The target is a carboxymuconolactone decarboxylase-like domain-containing protein.

Its sequence is: MPGQAAVSTAAGQKTVKRKVNSLGYPLLMPTTQPRLSFLAVPTEDNAHEGVKKLWSKAEANMGFVPNVFRAQALNGEQFLAWWNYFNLLVNKEGGLSNAERELLAVVVSGLNRCVYCAVSHGAALREFSGDAVKADAVAVNWRQAELSEREQAMCAYAEKLTLRPAEMTEADLAPLRAAGLSDEAILEAVQVIAMFNMTNRVSSALGFVPNPEYHIQSR

Our starting minibinder is: MRRNFSKAGRERLARAKRLMRRRLRESGGSDEDLEEALRRLERFADEQGAERVSENTVKMFLRMFLI

This is the structural model for those sequences.
């Protein structure tokens, strides 16, 4: 039944008010409210104070609150510690450009088939690289993307570290060094890859839903 | 070396800088945060072209000041 008067929220959770939409989908049941997570999601009434401050800043700075800022907020102190570290690895300037950090995020997320991370960081890669064709290809199969030699070395390293971490040796650094990465840049790359392996697993295990804005940003 | 931007590019960059300042001030950002954000925006314009600078560019950089 199209035109259902169910209350809809930007956070993806809805109070069930009516049944069915018109799509031929099994519609004899009540409309389910989309969830951000398989787990409970804190509200303004019970969230950690520091997390609520982050939500307010995100709304002001970005125009929306990233759903992971809500979905991971059940343990506010743990989430804030993670965000501070994540921000240092992905957002701060260093030996890698922002586009290169997002490239690593997207290639790892594609390899692990993480919907949330591939969608959200796909948006960032599109913006920082200026190349949606490349970004879309990297998210599915980086070998089909048109990449520089440096980008190819980084993606190949990310792939091995993601799929075969027990097989890493010092020799794996040689292509990165040949591509001009300093020791600082290599450490950053390794830590970005490891961080996205962590967040991919968290997001997939707990069913995190990406904000709709990410799907269309920077196209 | 800073690229020589077109008039349209200079106007887009100037507009983006004003938006950056406004949003960062509204969220309680420090003067140091603003200086860093503006520096990154200028670097983006130098590398990608000022014509590519948009409101979305501003939002992506402001993500890093959510601390």
């Amino acid at each position: 039944m199209p035109g259902q008067a169910a209350v809809s929220t930007a956070a993806g959770q809805k109070t069930v008010k009516r049944k069915v939409n018109s799509l031929g989908y099994p519609l004899l049941m009540p409309t389910t409210q989309p969830r951000l997570s398989f787990l409970a999601v804190p509200t303004e009434d019970n969230a950690h104070e520091g997390v609520k401050k982050l939500w307010s800043k995100a709304e002001a700075n970005m125009g929306f609150v990233p759903n992971v800022f809500r979905a991971q907020a059940l343990n506010g102190e743990q989430f804030l510690a993670w965000w501070n570290y994540f921000n240092l690895l992905v957002n701060k300037e260093g030996g890698l450009s922002n586009a290169e950090r997002e490239l690593l995020a997207v290639v790892v997320s594609g390899l692990n088939r993480c919907v949330y991370c591939a969608v959200s960081h796909g948006a960032a890669l599109r913006e920082f690289s200026g190349d949606a064709v490349k970004a879309d290809a990297v998210a599915v199969n980086w070998r089909q993307a048109e990449l520089s030699e440096r980008e190819q070395a980084m993606c190949a390293y990310a792939e091995k570290l993601t799929l075969r971490p027990a097989e890493m040796t010092e020799a794996d650094l040689a292509p990165l060094r040949a591509a001009g990465l300093s020791d600082e840049a290599i450490l950053e790359a390794v830590q970005v890859i490891a961080m996205f392996n962590m967040t991919n697993r968290v997001s997939s295990a707990l069913g995190f839903v990406p904000n709709p804005e990410y799907h269309i940003q920077s196209r | 070396m800073r690229r020589n931007f077109s008039k349209a590019g200079r106007e887009r960059l100037a507009r983006a800088k004003r938006l950056m300042r406004r949003r960062l001030r509204e969220s309680g950002g420090s003067d140091e945060d603003l200086e860093e954000a503006l520096r990154r925006l200028e670097r983006f314009a130098d590398e990608q072209g000022a014509e590519r600078v948009s409101e979305n560019t501003v939002k992506m950089f402001l993500r890093m000041f959510l601390i």

Every structure and binding effect here is a computer prediction, not a measurement.

We begin with two binder mutations, Leu62Arg and Leu66Ile. Leu62, in the third helix, rests against the target's Asn61 and hydrogen-bonds to it through the backbone. Leu66, in the tail, nestles among the target's Lys57, Ala58, Asn61, Phe69 and Trp83. The pair is predicted to be very harmful. No reliable bound arrangement emerges, so we have no new contacts to inspect. A charge at 62 or a differently branched side chain at 66 could spoil the fit, but this round cannot separate them.

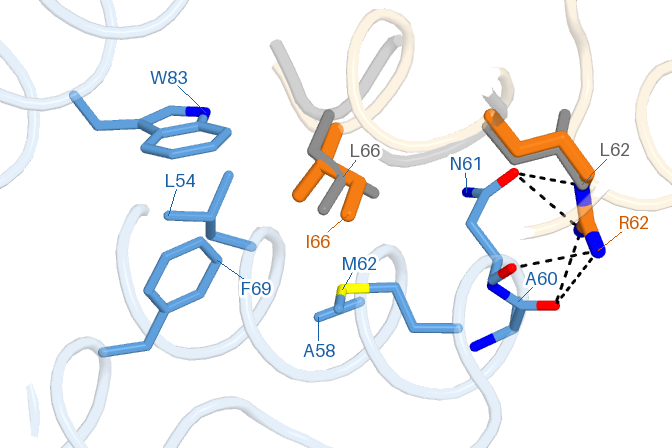
Leu62Arg and Leu66Ile, with old side chains in gray, new ones in orange, and target residues including Asn61, Phe69 and Trp83 in blue. The close-ups each come from a single predicted structure, whose polar contacts are dashed; the discussion ignores those that don't recur across predictions.

Round two returns to the starting sequence for Phe44Tyr, in the second helix, where phenylalanine only grazes the target's Glu127 and Phe128. The mutation is computed to be neutral. Tyrosine hydrogen-bonds to both the side chain and backbone of Glu127, but those bonds may only replace ones made with water. We keep phenylalanine.

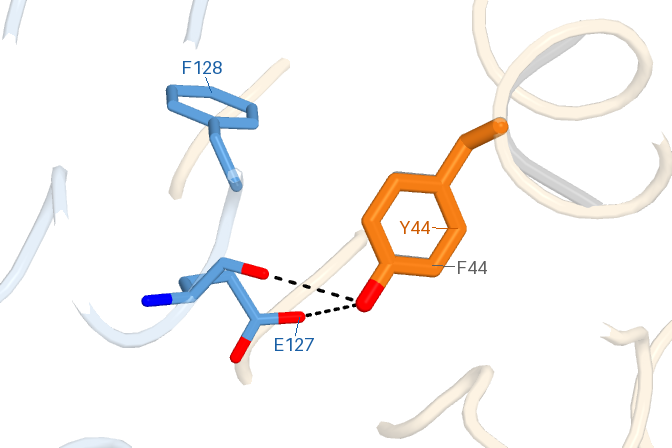
Phe44Tyr beside the target's Glu127 and Phe128.

Next comes Met64His, in the third helix. Methionine lies against the target's Asn91, while its backbone bonds to the target's Asn87. This is predicted to be harmless, with no gain. Histidine preserves both contacts and adds a hydrogen bond to the backbone of Asn91, apparently of little net value, so methionine stays.

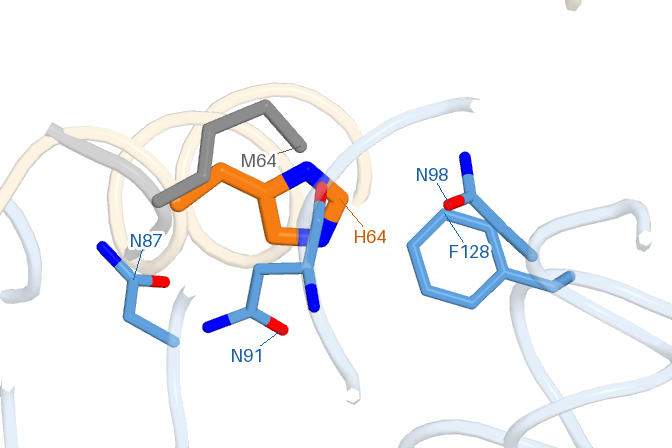
Met64His with the target's Asn87, Asn91, Asn98 and Phe128.

In round four, Gln48Leu replaces a second-helix glutamine that hydrogen-bonds to the backbone of the target's Phe128. The change is computed to be favorable. Leucine gives up that bond and settles against the target's Ser129, which suggests that covering this patch with a nonpolar group is worth more than the polar link. This design becomes the parent sequence, the one we build on.

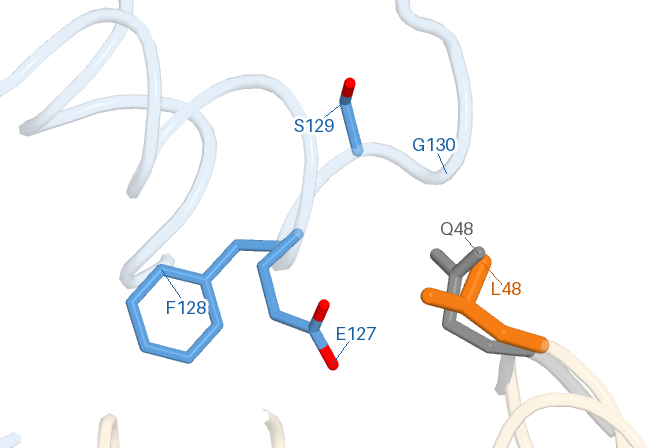
Gln48Leu near the target's Glu127, Phe128, Ser129 and Gly130.

Now to the first helix and Arg23Gly. The arginine hydrogen-bonds to the backbone of the target's Ala60 and leans on neighboring Asn61. Removing it is predicted to be harmful. Glycine hardly reaches Asn61, and two other links disappear: binder Arg39's salt bridge to target Glu93, and binder Leu62's backbone bond to target Asn61. The arginine probably helps seat the binder, and glycine may also loosen the helix. We retain Arg23.

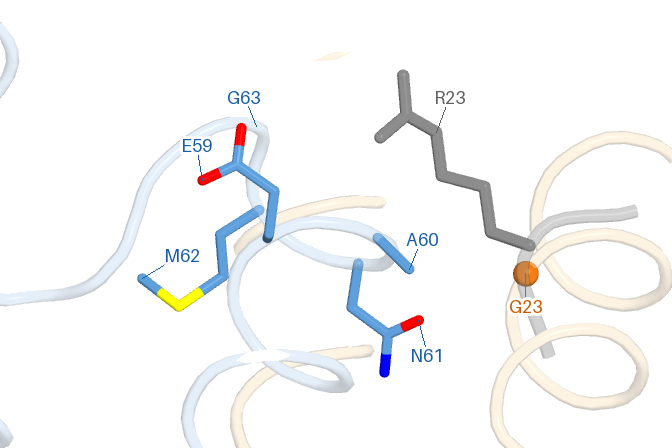
Arg23Gly opposite the target stretch from Glu59 to Gly63.

Round six combines Met60His and Leu66Val. Met60, in the third helix, touches the target's Ala123, Ala124 and Glu127, and Leu66 occupies the site lined by the target's Ala58, Phe69 and Trp83. Together they are predicted to be helpful, and both enter the parent sequence. Histidine keeps methionine's partners and adds the target's Phe128. Valine picks up the target's Leu54 and Met62, and holds on to a backbone bond to Trp83 while no longer packing against it. Elsewhere, binder Leu48 leaves target Ser129, and binder Asn56 loses hydrogen bonds to target Glu127 and Gln217. Better packing may outweigh those losses, though neither mutation can take the credit alone.

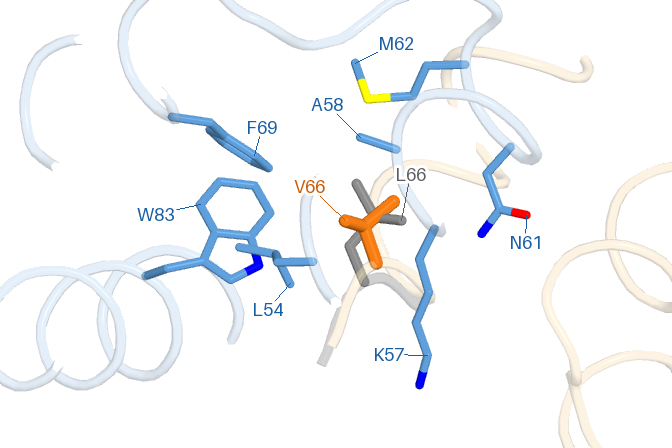
Leu66Val among target residues including Leu54, Ala58, Met62, Phe69 and Trp83.

In round seven we have Ala16Gly, at a first-helix position with no lasting target contact. The effect is computed to be neutral. Glycine makes no steady contact either, and although binder Phe44 slips off target Glu127, the missing methyl group seems to matter little. The parent sequence is unchanged.

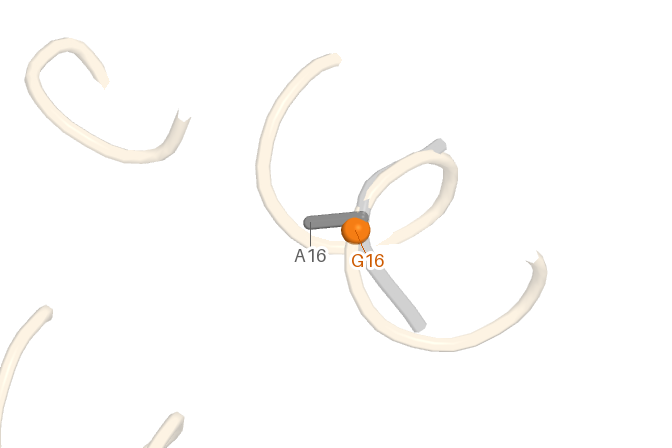
Ala16Gly, with no target residue near enough to be shown.

Round eight tests Leu62His, at the leucine that both touches the target's Asn61 and bonds to it through the backbone. This is computed to be strongly unfavorable, leaving no trustworthy model of the complex, and we discard it. Here a single substitution is responsible. Histidine has the same backbone, so the likely problem is the shape or polarity of its ring.

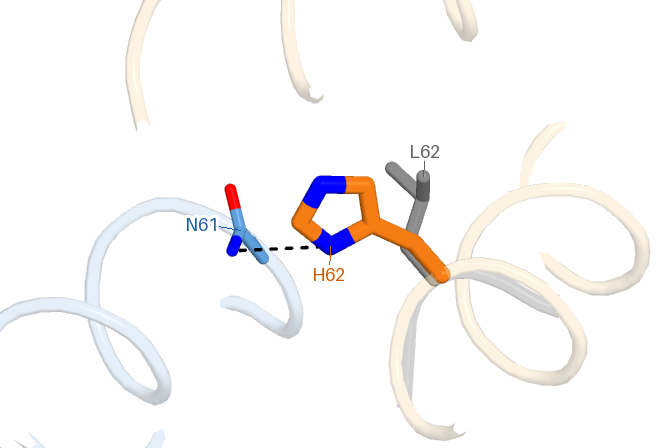
Leu62His next to the target's Asn61.

We revisit position 64 with Met64Ala, where methionine still contacts the target's Asn87 and Asn91. Trimming it is predicted to be helpful, and alanine is carried forward. Both contacts survive. Binder Phe65 gains a backbone bond to target Asn61, while binder Thr57 loses one to target Glu127. Since histidine brought no benefit, a reasonable reading is that bulk is unnecessary here, and a small, helix-friendly residue lets this segment settle.

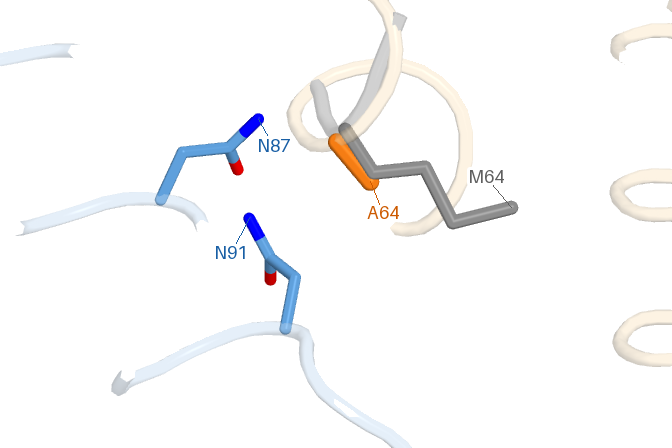
Met64Ala alongside the target's Asn87 and Asn91.

Round ten brings Phe61Leu, at a third-helix ring that sits against the target's Phe128. The swap is computed to be favorable and joins the parent sequence. Leucine still meets Phe128, and now binder Phe44 does too. Binder Glu26 reaches target Ala60, and binder Thr57 recovers its backbone bond to target Glu127. The smaller side chain may give its neighbors room to close in.

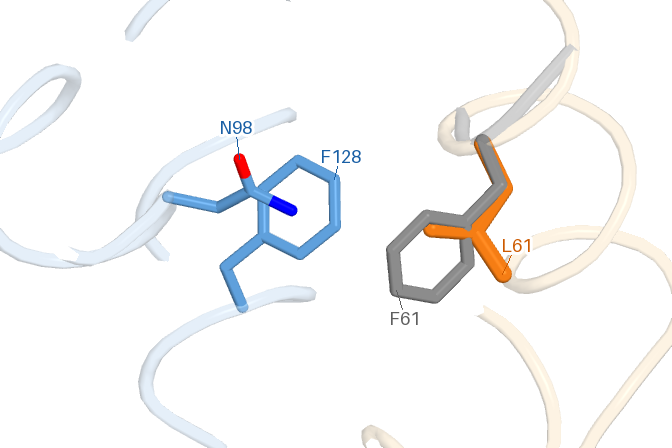
Phe61Leu with the target's Asn98 and Phe128.

Then Phe44Tyr comes up again, this time with phenylalanine resting against the target's Glu127 and Phe128. It is predicted to make no real difference. Tyrosine bonds to Glu127 as before, but no longer packs against Phe128, and the contacts just gained by binder Glu26 and Thr57 vanish. Gains and losses plausibly cancel, and we stay with Phe44.

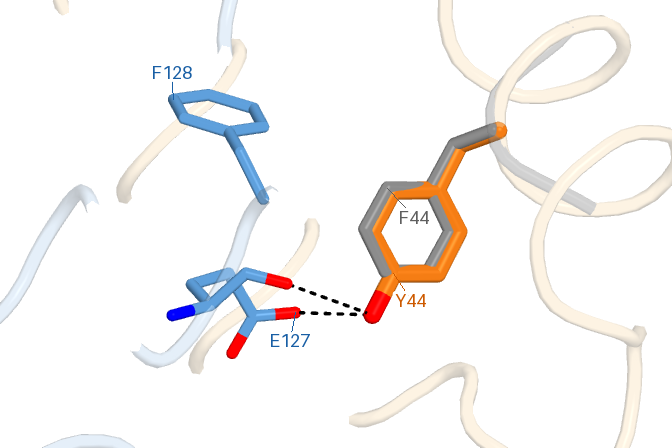
Phe44Tyr in round eleven, with the target's Glu127 and Phe128.

Round twelve pairs Lys59Gln with Leu62Tyr, both in the third helix. Lysine lies along the target's Met62, and leucine against the target's Asn61. The combination is predicted to be severely harmful and is dropped. Glutamine keeps the Met62 contact and bonds to the target's Asn61 and Gln217. Tyrosine touches Asn61 but loses the backbone bond, and binder Glu26, Ser27 and His60 each lose a contact. Given round eight, suspicion falls on the ring at 62, though glutamine is not tested alone.

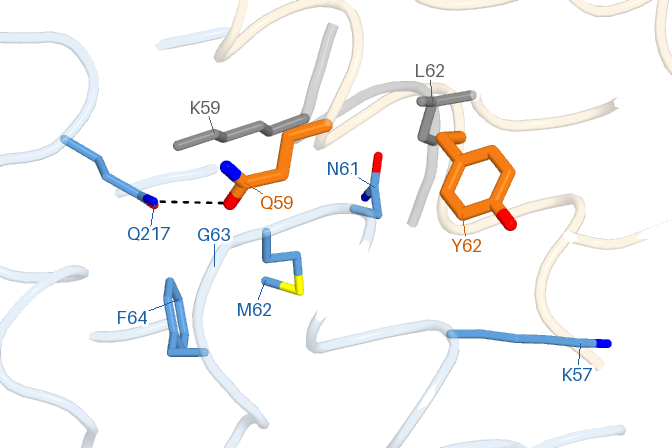
Lys59Gln and Leu62Tyr near target residues including Asn61, Met62 and Gln217.

Next are Asn56Asp and Lys59Ala. Asn56, early in the third helix, now only brushes the target's Glu127, Gln217 and Ser218, while Lys59 contacts the target's Met62. The pair is computed to be neutral. Aspartate packs against Gln217 and Ser218 and bonds to the latter's backbone, and alanine still reaches Met62. Other contacts come and go, perhaps offsetting one another. Neither mutation is kept.

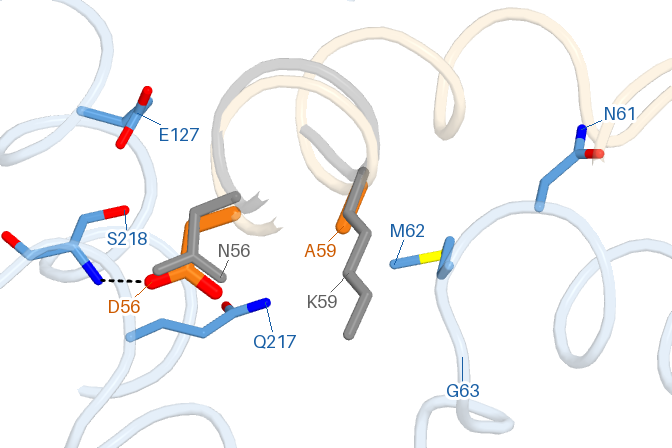
Asn56Asp and Lys59Ala with target residues including Met62, Glu127, Gln217 and Ser218.

In round fourteen, Leu61Trp changes the binder leucine facing the target's Phe128. The result is computed to be unfavorable. Tryptophan touches Phe128 and extends to the target's Asn98, but binder Phe44 loses Phe128, and binder Leu48 loses the contact it had regained with target Ser129. Crowding would explain this, and would fit leucine's advantage over phenylalanine. Leucine remains.

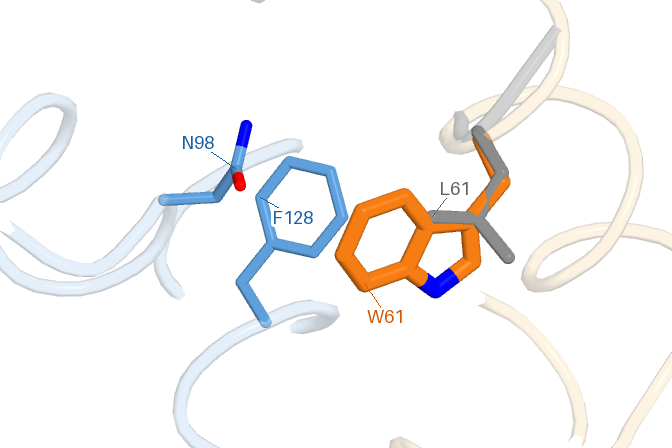
Leu61Trp beside the target's Asn98 and Phe128.

Round fifteen takes Lys59Ala alone, shortening the side chain that lies on the target's Met62. It is predicted to be harmless, though no improvement, and is not adopted. Alanine maintains that contact, binder His60 gains a bond to target Gln217, and binder Arg23 shifts its bond from the backbone of target Ala60 to that of Asn61. The lysine's charge appears dispensable.

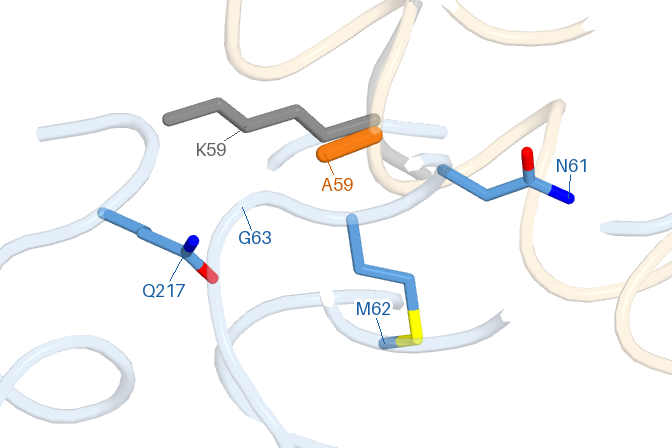
Lys59Ala near the target's Asn61, Met62, Gly63 and Gln217.

Round sixteen makes Ile67Gln at the binder's C-terminus, where the backbone bonds to the target's Lys57. The mutation is computed to be neutral. Glutamine keeps that bond and adds one to the target's Lys92, which may be worth little at a mobile chain end. Isoleucine stays.

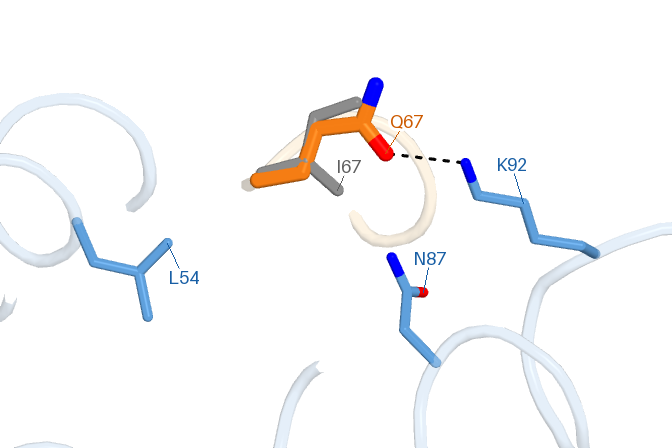
Ile67Gln with the target's Leu54, Asn87 and Lys92.

The best design is therefore the parent sequence from round ten, carrying Gln48Leu, Met60His, Phe61Leu, Met64Ala and Leu66Val. Relative to the start, this set is computed to be strongly favorable.

Its sequence is: MRRNFSKAGRERLARAKRLMRRRLRESGGSDEDLEEALRRLERFADELGAERVSENTVKHLLRAFVI

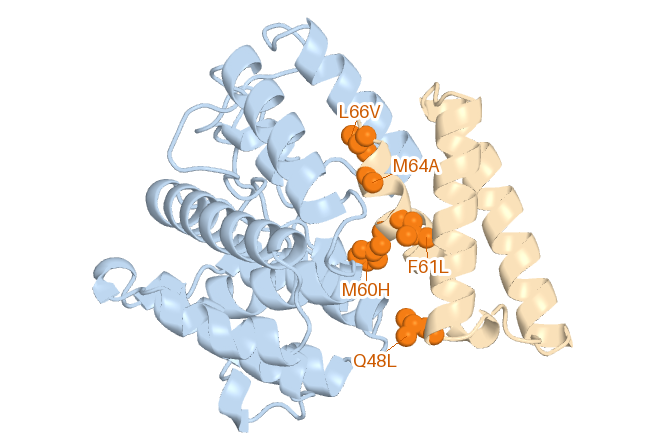
The whole final complex, with the target pale blue, the binder pale orange, and side chains that differ from the start as orange spheres.

So what does this target want? The predictions favor an interface carried by the binder's third helix and tail, with modestly sized side chains at the close contacts. That means leucine at 62 against target Asn61, leucine at 61 against target Phe128, and alanine at 64 by target Asn87 and Asn91. Histidine at 60, over target Ala123 to Phe128, and valine at 66, near target Leu54 and Ala58, are supported as a pair.

Around that core, the predictions favor binder Arg23 reaching the backbone of target Ala60, and a nonpolar Leu48 beside target Ser129. Binder Arg43 and Arg63 form modelled salt bridges to target Glu93 and Glu102, respectively, though no round tests them. Binder positions 16, 44, 56, 59 and 67 each tolerate a substitution.

The changes to avoid, on these predictions, are glycine at 23, large aromatics at 61, and above all replacing Leu62, where histidine alone, and arginine or tyrosine in combination, are predicted to be very harmful. Extra hydrogen bonds from 44, 64 or 67 bring no computed gain, so at this site the predictions favor a close fit over added polar links.